Q: How does this nanobody sit on its target, the ubiquinol-cytochrome c reductase iron-sulfur subunit from Alphaproteobacteria?
Target: MWRGKPVFIRNRTKDEIEAARKVDVATLPGGANSADDKRVKKDHENFLVLVGICTHLGCIPKGQSMNDAKGDFGGWFCPCHGSHYDTSGRIRKGPAPRDLEVPPYEFVSATKIKIG
Starting nanobody: QVQLVESGGGLVQAGGSLRLSCAASGSPISRYATGWYRQAPGKQRDFLAVITLDGSTNYADSVKGRFTISRDNAKNTAYLQMNSLKVEDTAVYYCAAFDVRSPLEEYWGQGTQVTVSS

A model of the two together, with the target as the first chain:
Amino acid sequence: MWRGKPVFIRNRTKDEIEAARKVDVATLPGGANSADDKRVKKDHENFLVLVGICTHLGCIPKGQSMNDAKGDFGGWFCPCHGSHYDTSGRIRKGPAPRDLEVPPYEFVSATKIKIG
Amino acid sequence: QVQLVESGGGLVQAGGSLRLSCAASGSPISRYATGWYRQAPGKQRDFLAVITLDGSTNYADSVKGRFTISRDNAKNTAYLQMNSLKVEDTAVYYCAAFDVRSPLEEYWGQGTQVTVSS
């Protein structure tokens, strides 16, 4: 939890990273700010860290377990109004206006992160 | 606080249809996102379908076009209509209710057996 909000961490597969990197960010609401390389750490591109709060009305997206609904883009699916987020946590379909937030964080070792 | 009971399972020939019901009690089903899952012996529980608070739906690729999730708030019941059943659909089917504002509040039914014969 960070500031009372759930934090999602996904160790992305190479396919998930490639899918995220192929997306033309000019087609996304966030534009260049939605580029995957701006949403992850350079030396830890497989780890995506997100605030788990849908940017529409604050519901908690599903997608953390392998058996969750992940929507049409392999990431997260909001159970309130059907927003779909991709493998970089970016809004791709539905009413949410923005990508899932990337909180401030740092790697304190190869396997440990500090959020905040 | 919601209790879920599945019904409607049984034996059906391949190509046939079944409708599963998920009756909710203790709380309105409309407060939750509702999903259907299945588990064959020795396998992980698989996601099949979910219906959101506002009625939007999402399906696993393996069942798109064959299965339909729906909800009747007046009857406090969710449904899974299963058409064009295949032998590989044989499993125990579970409904689940998810609190959309708490990642730890999941409620599950006991499951109902569906067996598809060739």

A: All structures and binding outcomes here are computed, not measured. With each chain numbered sequentially, the binder's CDR2 covers target Phe77 and Pro79 to His81, CDR3 lies along target Leu57 to Lys62, and the framework meets target Asn67 to Asp72. Each candidate changes the template, the best binder so far.

Q: Would F98W, D99T and V100D strengthen the grip? Binder Phe98 touches target Lys62, Asp99 has no steady partner, and Val100 meets target Cys59, Ile60, Pro79 and Cys80.

A: No, the predicted grip is far weaker. No reliable pose emerges, so contacts cannot explain why.

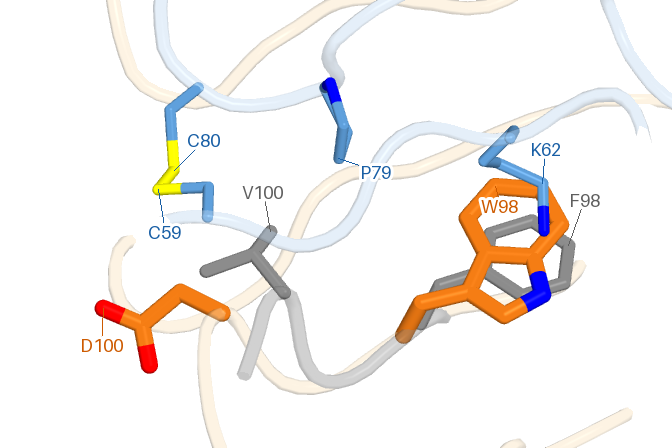
V100D and F98W overlaid on the template's pose near target Cys59 and Lys62, with old side chains gray, new ones orange and target residues blue. Here and below, any dashes link polar atoms that lie close in one sampled model; only those that persist from model to model count as bonds in the text.

Q: Are L53T, S56T and V100W likely to be harmful? Binder Leu53 and Val100 both contact target Pro79 and Cys80, while Ser56 grazes target His81.

A: Yes, likely harmful, and the pose is uncertain. Tryptophan may be too bulky for valine's place.

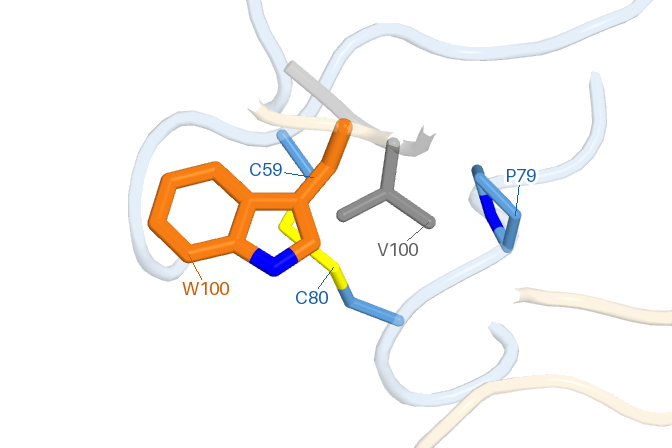
V100W overlaid on the template's pose near target Cys59, Pro79 and Cys80.

Q: Do N58Y, F98Y and V100P make a better binder? Binder Asn58 touches target Gly71, Asp72 and Phe77; the other two sit as before.

A: Yes, a far better one by prediction, and it becomes the template. Tyr58 lies against target Ala69, Phe77 and His84 and hydrogen-bonds to the Gly71 backbone. Tyr98 adds target Pro79, and Pro100 keeps both cysteines. The broader coverage may outweigh some lost hydrogen bonds, though no change is isolated.

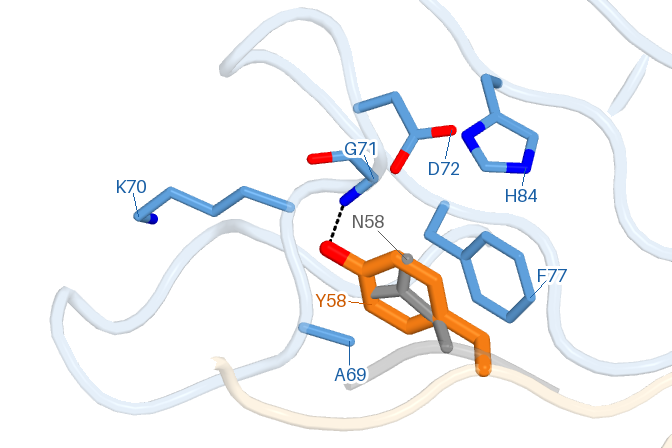
N58Y among target Ala69, Gly71, Phe77 and His84.

Q: Would L53I, D54G and Y98F tighten binding? Binder Leu53 now holds target Cys80 and His81, Asp54 brushes that cysteine, and Tyr98 touches target Lys62 and Pro79.

A: No, predicted binding weakens. Ile53 keeps its backbone bond to target Cys80 but packs only against His81, and binder Tyr37 leaves target Asp68. Glycine may loosen CDR2.

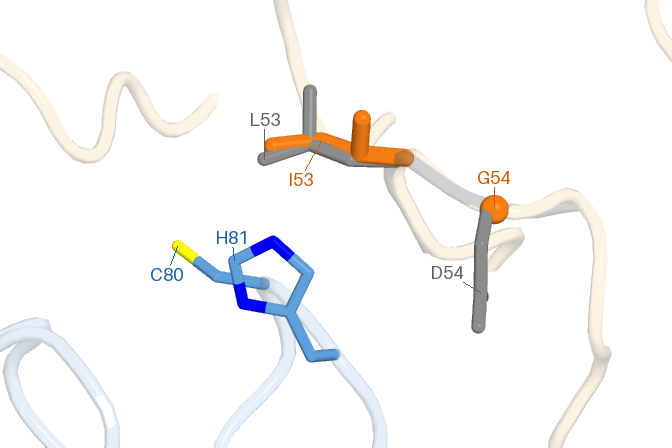
L53I and D54G beside target Cys80 and His81.

Q: Would I51M, Y98E and P103T hurt? Binder Ile51 grazes target Pro79, Tyr98 rests on it, and Pro103 meets target Cys59 and Ile60.

A: Yes, severe harm is predicted, with no dependable pose. Losing both rings may cost nonpolar packing.

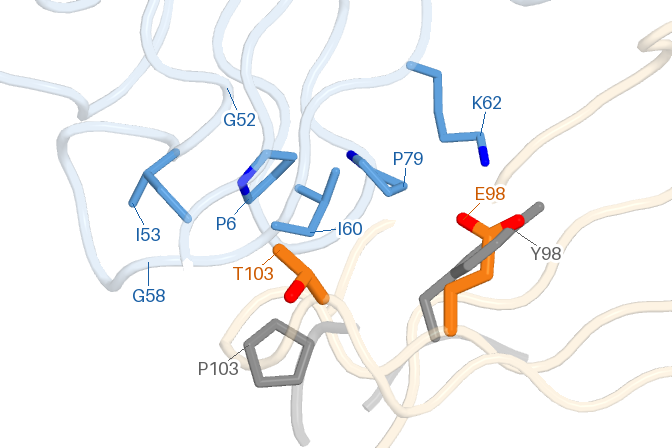
P103T and Y98E overlaid on the template's pose near target Ile60, Lys62 and Pro79.

Q: Does a candidate with L53I, Y98F and P100A beat the template? The old residues cover target Cys80 and His81, Lys62 and Pro79, and Cys59 and Cys80, respectively.

A: No, they are predicted to be on par, so the template stays. Ile53 and Phe98 preserve their contacts, while Ala100 touches only lightly. These modest nonpolar swaps seem tolerated.

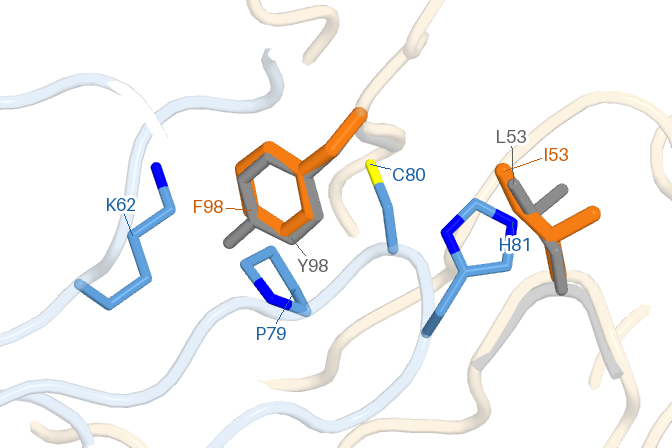
L53I and Y98F with target Lys62, Pro79, Cys80 and His81.

Q: Would L53Y, Y58L and P103W improve the hold? Binder Leu53 sits on target Cys80, Tyr58 spans target Ala69, Gly71, Phe77 and His84, and Pro103 touches target Ile60.

A: No, the modelled hold is much weaker. Tyr53 and Trp103 gain contacts, but Leu58 loses target Ala69, His84 and the Gly71 hydrogen bond, suggesting that tyrosine's reach and hydroxyl matter there.

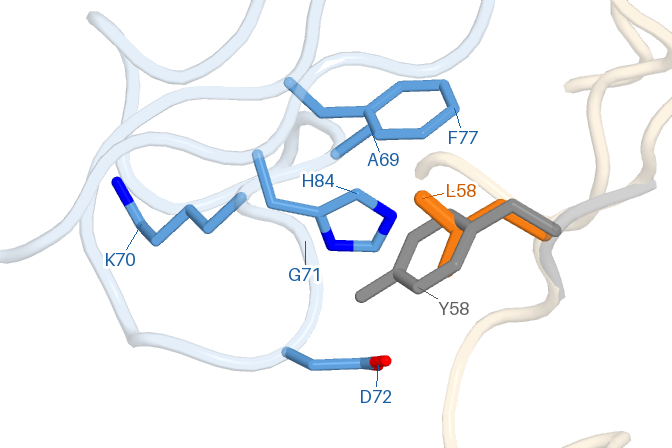
Y58L among target Ala69, Gly71, Phe77 and His84.

Q: Are L53V, P100N and E106Q likely to do damage? Binder Leu53 and Pro100 touch target Cys80, and Glu106 forms a salt bridge with target Lys62.

A: Yes, heavy damage is predicted. The pose is unresolved, but neutral glutamine cannot keep a salt bridge, which may contribute.

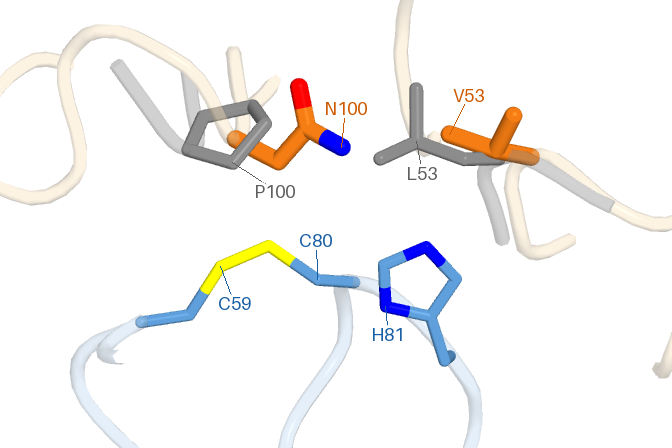
P100N and L53V near target Cys59, Cys80 and His81.

Q: Is the V50Y, D54V and P103Q version better? Binder Val50 touches target Phe77 and Pro79, Asp54 skims target Cys80, and Pro103 meets target Cys59 and Ile60.

A: No, it is a poorer predicted binder. Tyr50 adds target Lys62 and Val54 reaches target His81, but Gln103 loses target Cys59, and binder Asp46 leaves target Asn67. The larger ring may displace the framework.

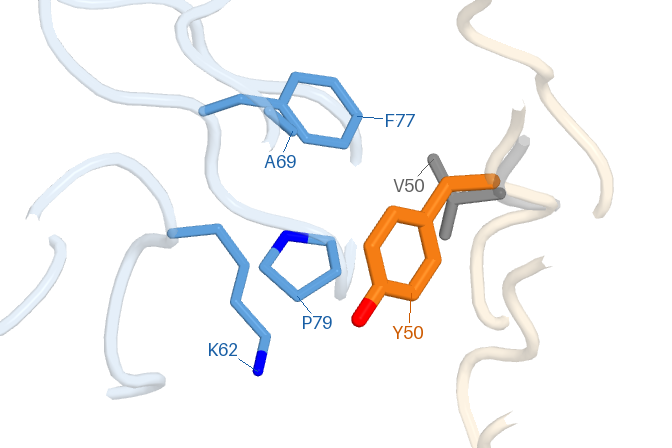
V50Y among target Lys62, Phe77 and Pro79.

Q: Would I51F, T52Y and L53R strengthen binding? Binder Ile51 brushes target Pro79, while Thr52 and Leu53 lie against target Cys80 and His81.

A: No, computed binding falls sharply, without a trustworthy pose. Larger side chains may not fit where the two backbones meet.

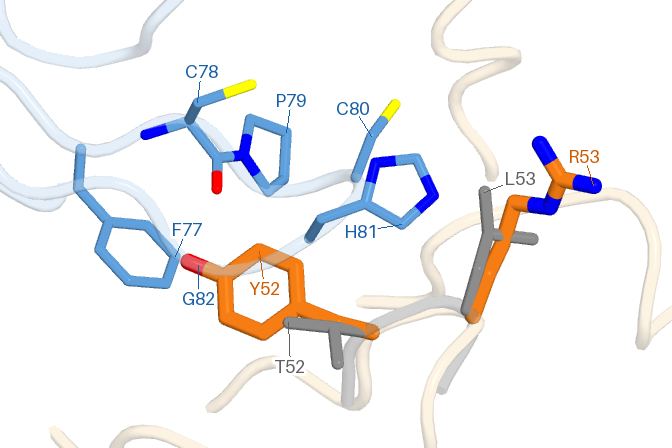
T52Y and L53R overlaid on the template's pose along target Phe77 to Gly82.

Q: Would V50Y, Y98Q and L104Y be harmful? Binder Val50 and Tyr98 share target Pro79, and Leu104 touches target Met1, Pro6 and Ile60.

A: Yes, harm is expected. Gln98 hydrogen-bonds to target Lys62, but both it and Tyr50 lose target Pro79, a plausible cost. Tyr104 only skims target Met1.

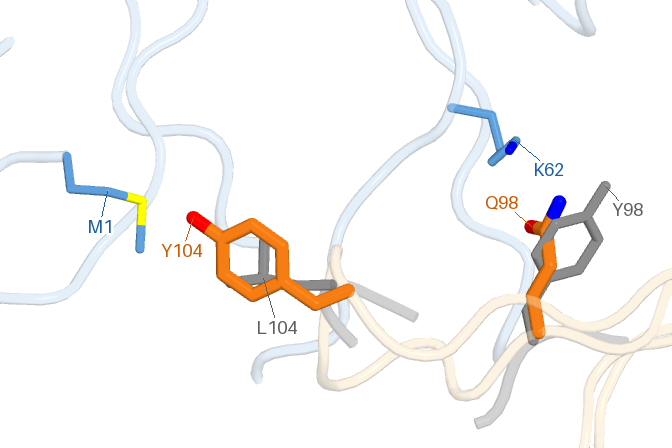
L104Y and Y98Q near target Met1 and Lys62, with the template overlaid on the new pose.

Q: Do L53I, Y98W and S102H improve on the template? Binder Leu53 holds target Cys80 and His81, Tyr98 meets target Lys62 and Pro79, and Ser102 has no lasting contact.

A: Yes, this is the better predicted binder and the new template. The changed positions gain no partners, so contacts leave the reason open; tryptophan may cover the same surface more fully.

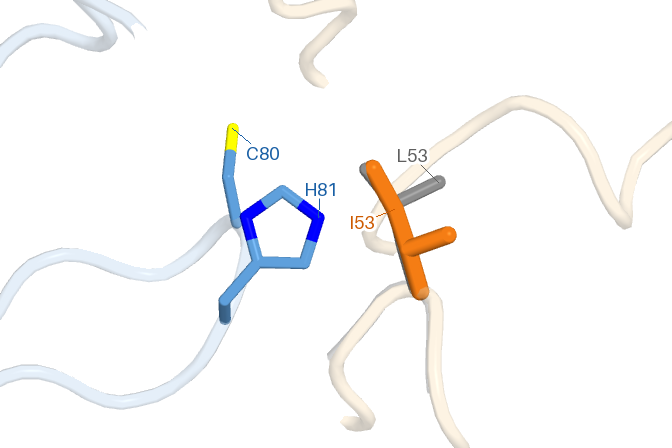
L53I beside target Cys80 and His81.

Q: Would V50E, W98L and E106Y firm up the grip? Binder Val50 rests on target Phe77 and Pro79, while Trp98 and Glu106 engage target Lys62.

A: No, the predicted grip weakens greatly, and no clear pose forms. Charge on a nonpolar patch, a lost ring and a lost salt bridge could each contribute.

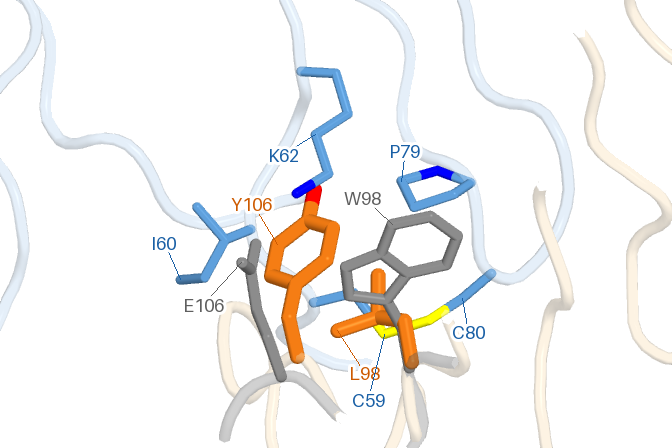
E106Y and W98L overlaid on the template's pose near target Lys62 and Pro79.

Q: Are A33F, D99E and P100T likely to hurt? Binder Ala33 touches target Pro79, Asp99 grazes target Cys59, and Pro100 meets target Cys59 and Cys80.

A: Yes, the predicted loss is large, and the placement is uncertain. Phenylalanine may crowd the space alanine fits.

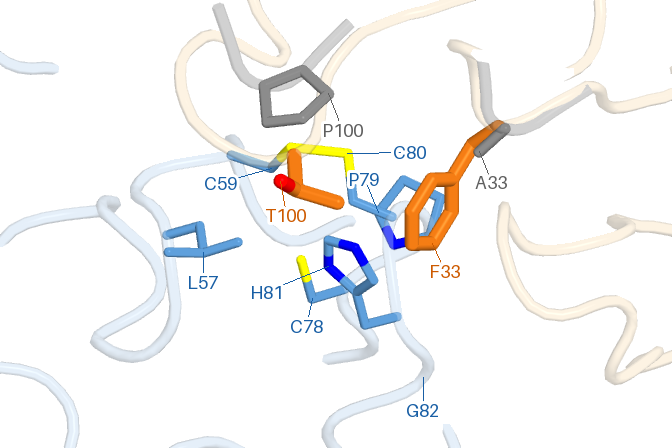
P100T and A33F overlaid on the template's pose near target Cys59, Pro79 and Cys80.

Q: Is the D99T, P100D and L104Y candidate a better binder? Binder Asp99 and Pro100 still sit by target Cys59, and Leu104 touches target Ile60.

A: Yes, it is predicted to bind better and becomes the template. Thr99 touches lightly, Asp100 shifts to target Leu57 and His81, and Tyr104 meets target Pro6 and Ile53 while hydrogen-bonding to the target's Gly4 backbone. That added reach may help. Each change also appears in an earlier losing candidate, so context seems to matter.

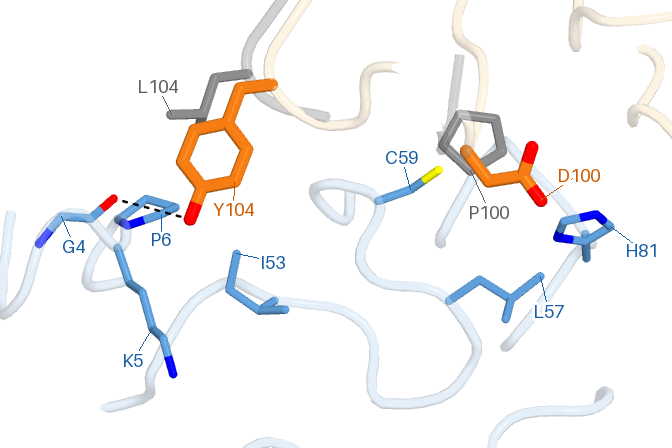
L104Y and P100D with target Gly4, Pro6, Ile53, Leu57 and His81.

Q: Would T52S, D54E and T99V strengthen the hold? Binder Thr52 lies against target Cys80 and His81, Asp54 brushes that histidine, and Thr99 skims target Cys59 and Cys80.

A: No, the predicted hold is far weaker. Glu54 packs against target His81, but Ser52 loses target Cys80, and binder Pro103 leaves target Gly58 and Cys59. These shifts may only partly explain so large a drop.

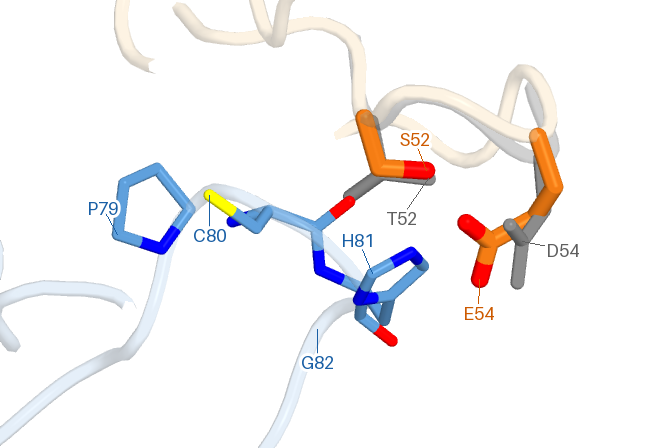
T52S and D54E along target Pro79 to Gly82.

Q: Would D54Q, T99I and E106S do harm? Binder Asp54 and Thr99 graze target His81 and Cys59, respectively, and Glu106 pairs with target Lys62.

A: Yes, predicted binding suffers. Gln54 gains a hydrogen bond to the target's His81 backbone and Ile99 stays peripheral. Losing the salt bridge and binder Pro103's packing probably outweighs that gain.

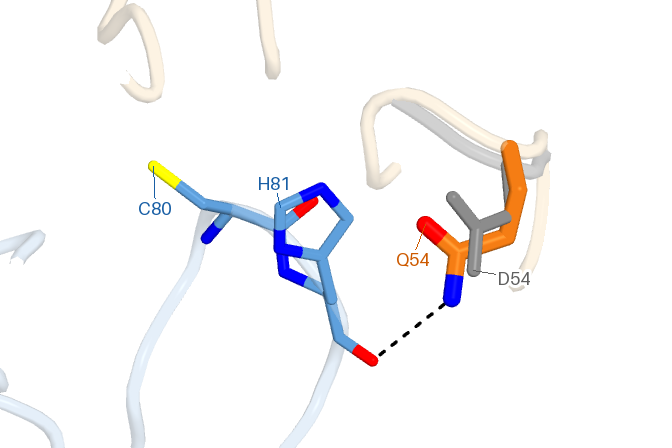
D54Q beside target Cys80 and His81.

Q: Do T52R, Y58W and Y104L give a better binder? Binder Thr52 touches target Cys80 and His81, while Tyr58 and Tyr104 hydrogen-bond to target Gly71 and Gly4, respectively.

A: No, a far poorer one is predicted, with no settled pose. Crowding in CDR2 and the loss of both tyrosine hydroxyls are possible causes.

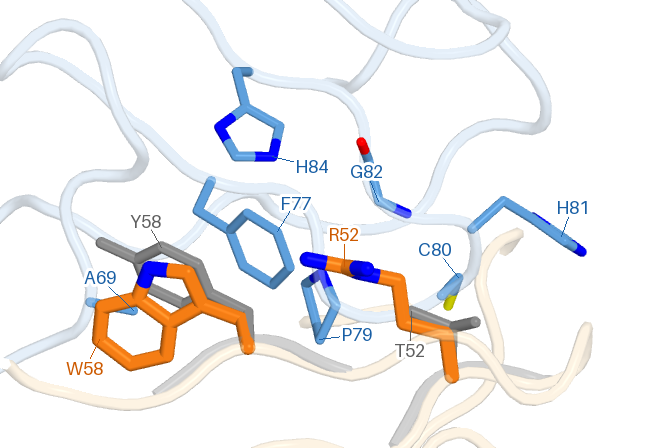
Y58W and T52R overlaid on the template's pose near target Phe77, Cys80 and His84.

Q: Which design is best overall?

A: The one carrying L53I, N58Y, F98W, D99T, V100D, S102H and L104Y. It is predicted to bind far better than the start, with a confidently modelled interface.
Its sequence: QVQLVESGGGLVQAGGSLRLSCAASGSPISRYATGWYRQAPGKQRDFLAVITIDGSTYYADSVKGRFTISRDNAKNTAYLQMNSLKVEDTAVYYCAAWTDRHPYEEYWGQGTQVTVSS

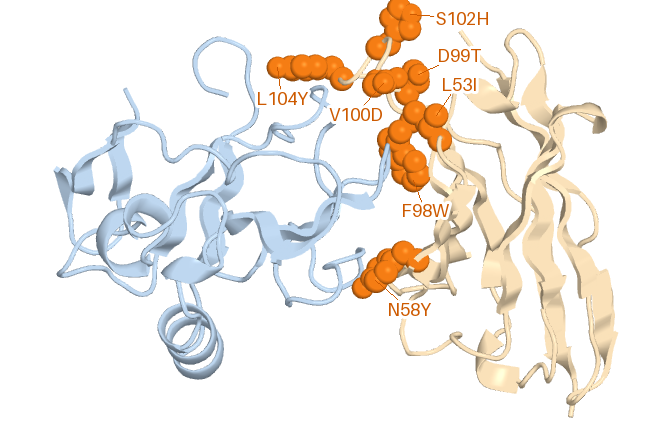
The final complex, with the target pale blue, the binder pale orange and side chains changed from the start as orange spheres.

Q: What does this target want from a binder?

A: The predictions favor tyrosine at binder position 58, against target Gly71, Phe77 and His84, and an aromatic ring at 98, over target Lys62 and Pro79, with binder Glu106 pairing with that lysine. Around target Pro79 to His81, they favor the binder's compact Ala33, Val50 and Thr52, plus isoleucine or leucine at 53. Binder Pro103 covers target Gly58 and Cys59, and the framework holds target Asn67 to Ala69. Binder Thr99, Asp100 and Tyr104 are supported only as a set.

They disfavor bulk at 33, 50 and 52, nonaromatic residues at 98, and replacing Tyr58, Pro103 or Glu106. Since the changes come in groups, each preference remains an inference.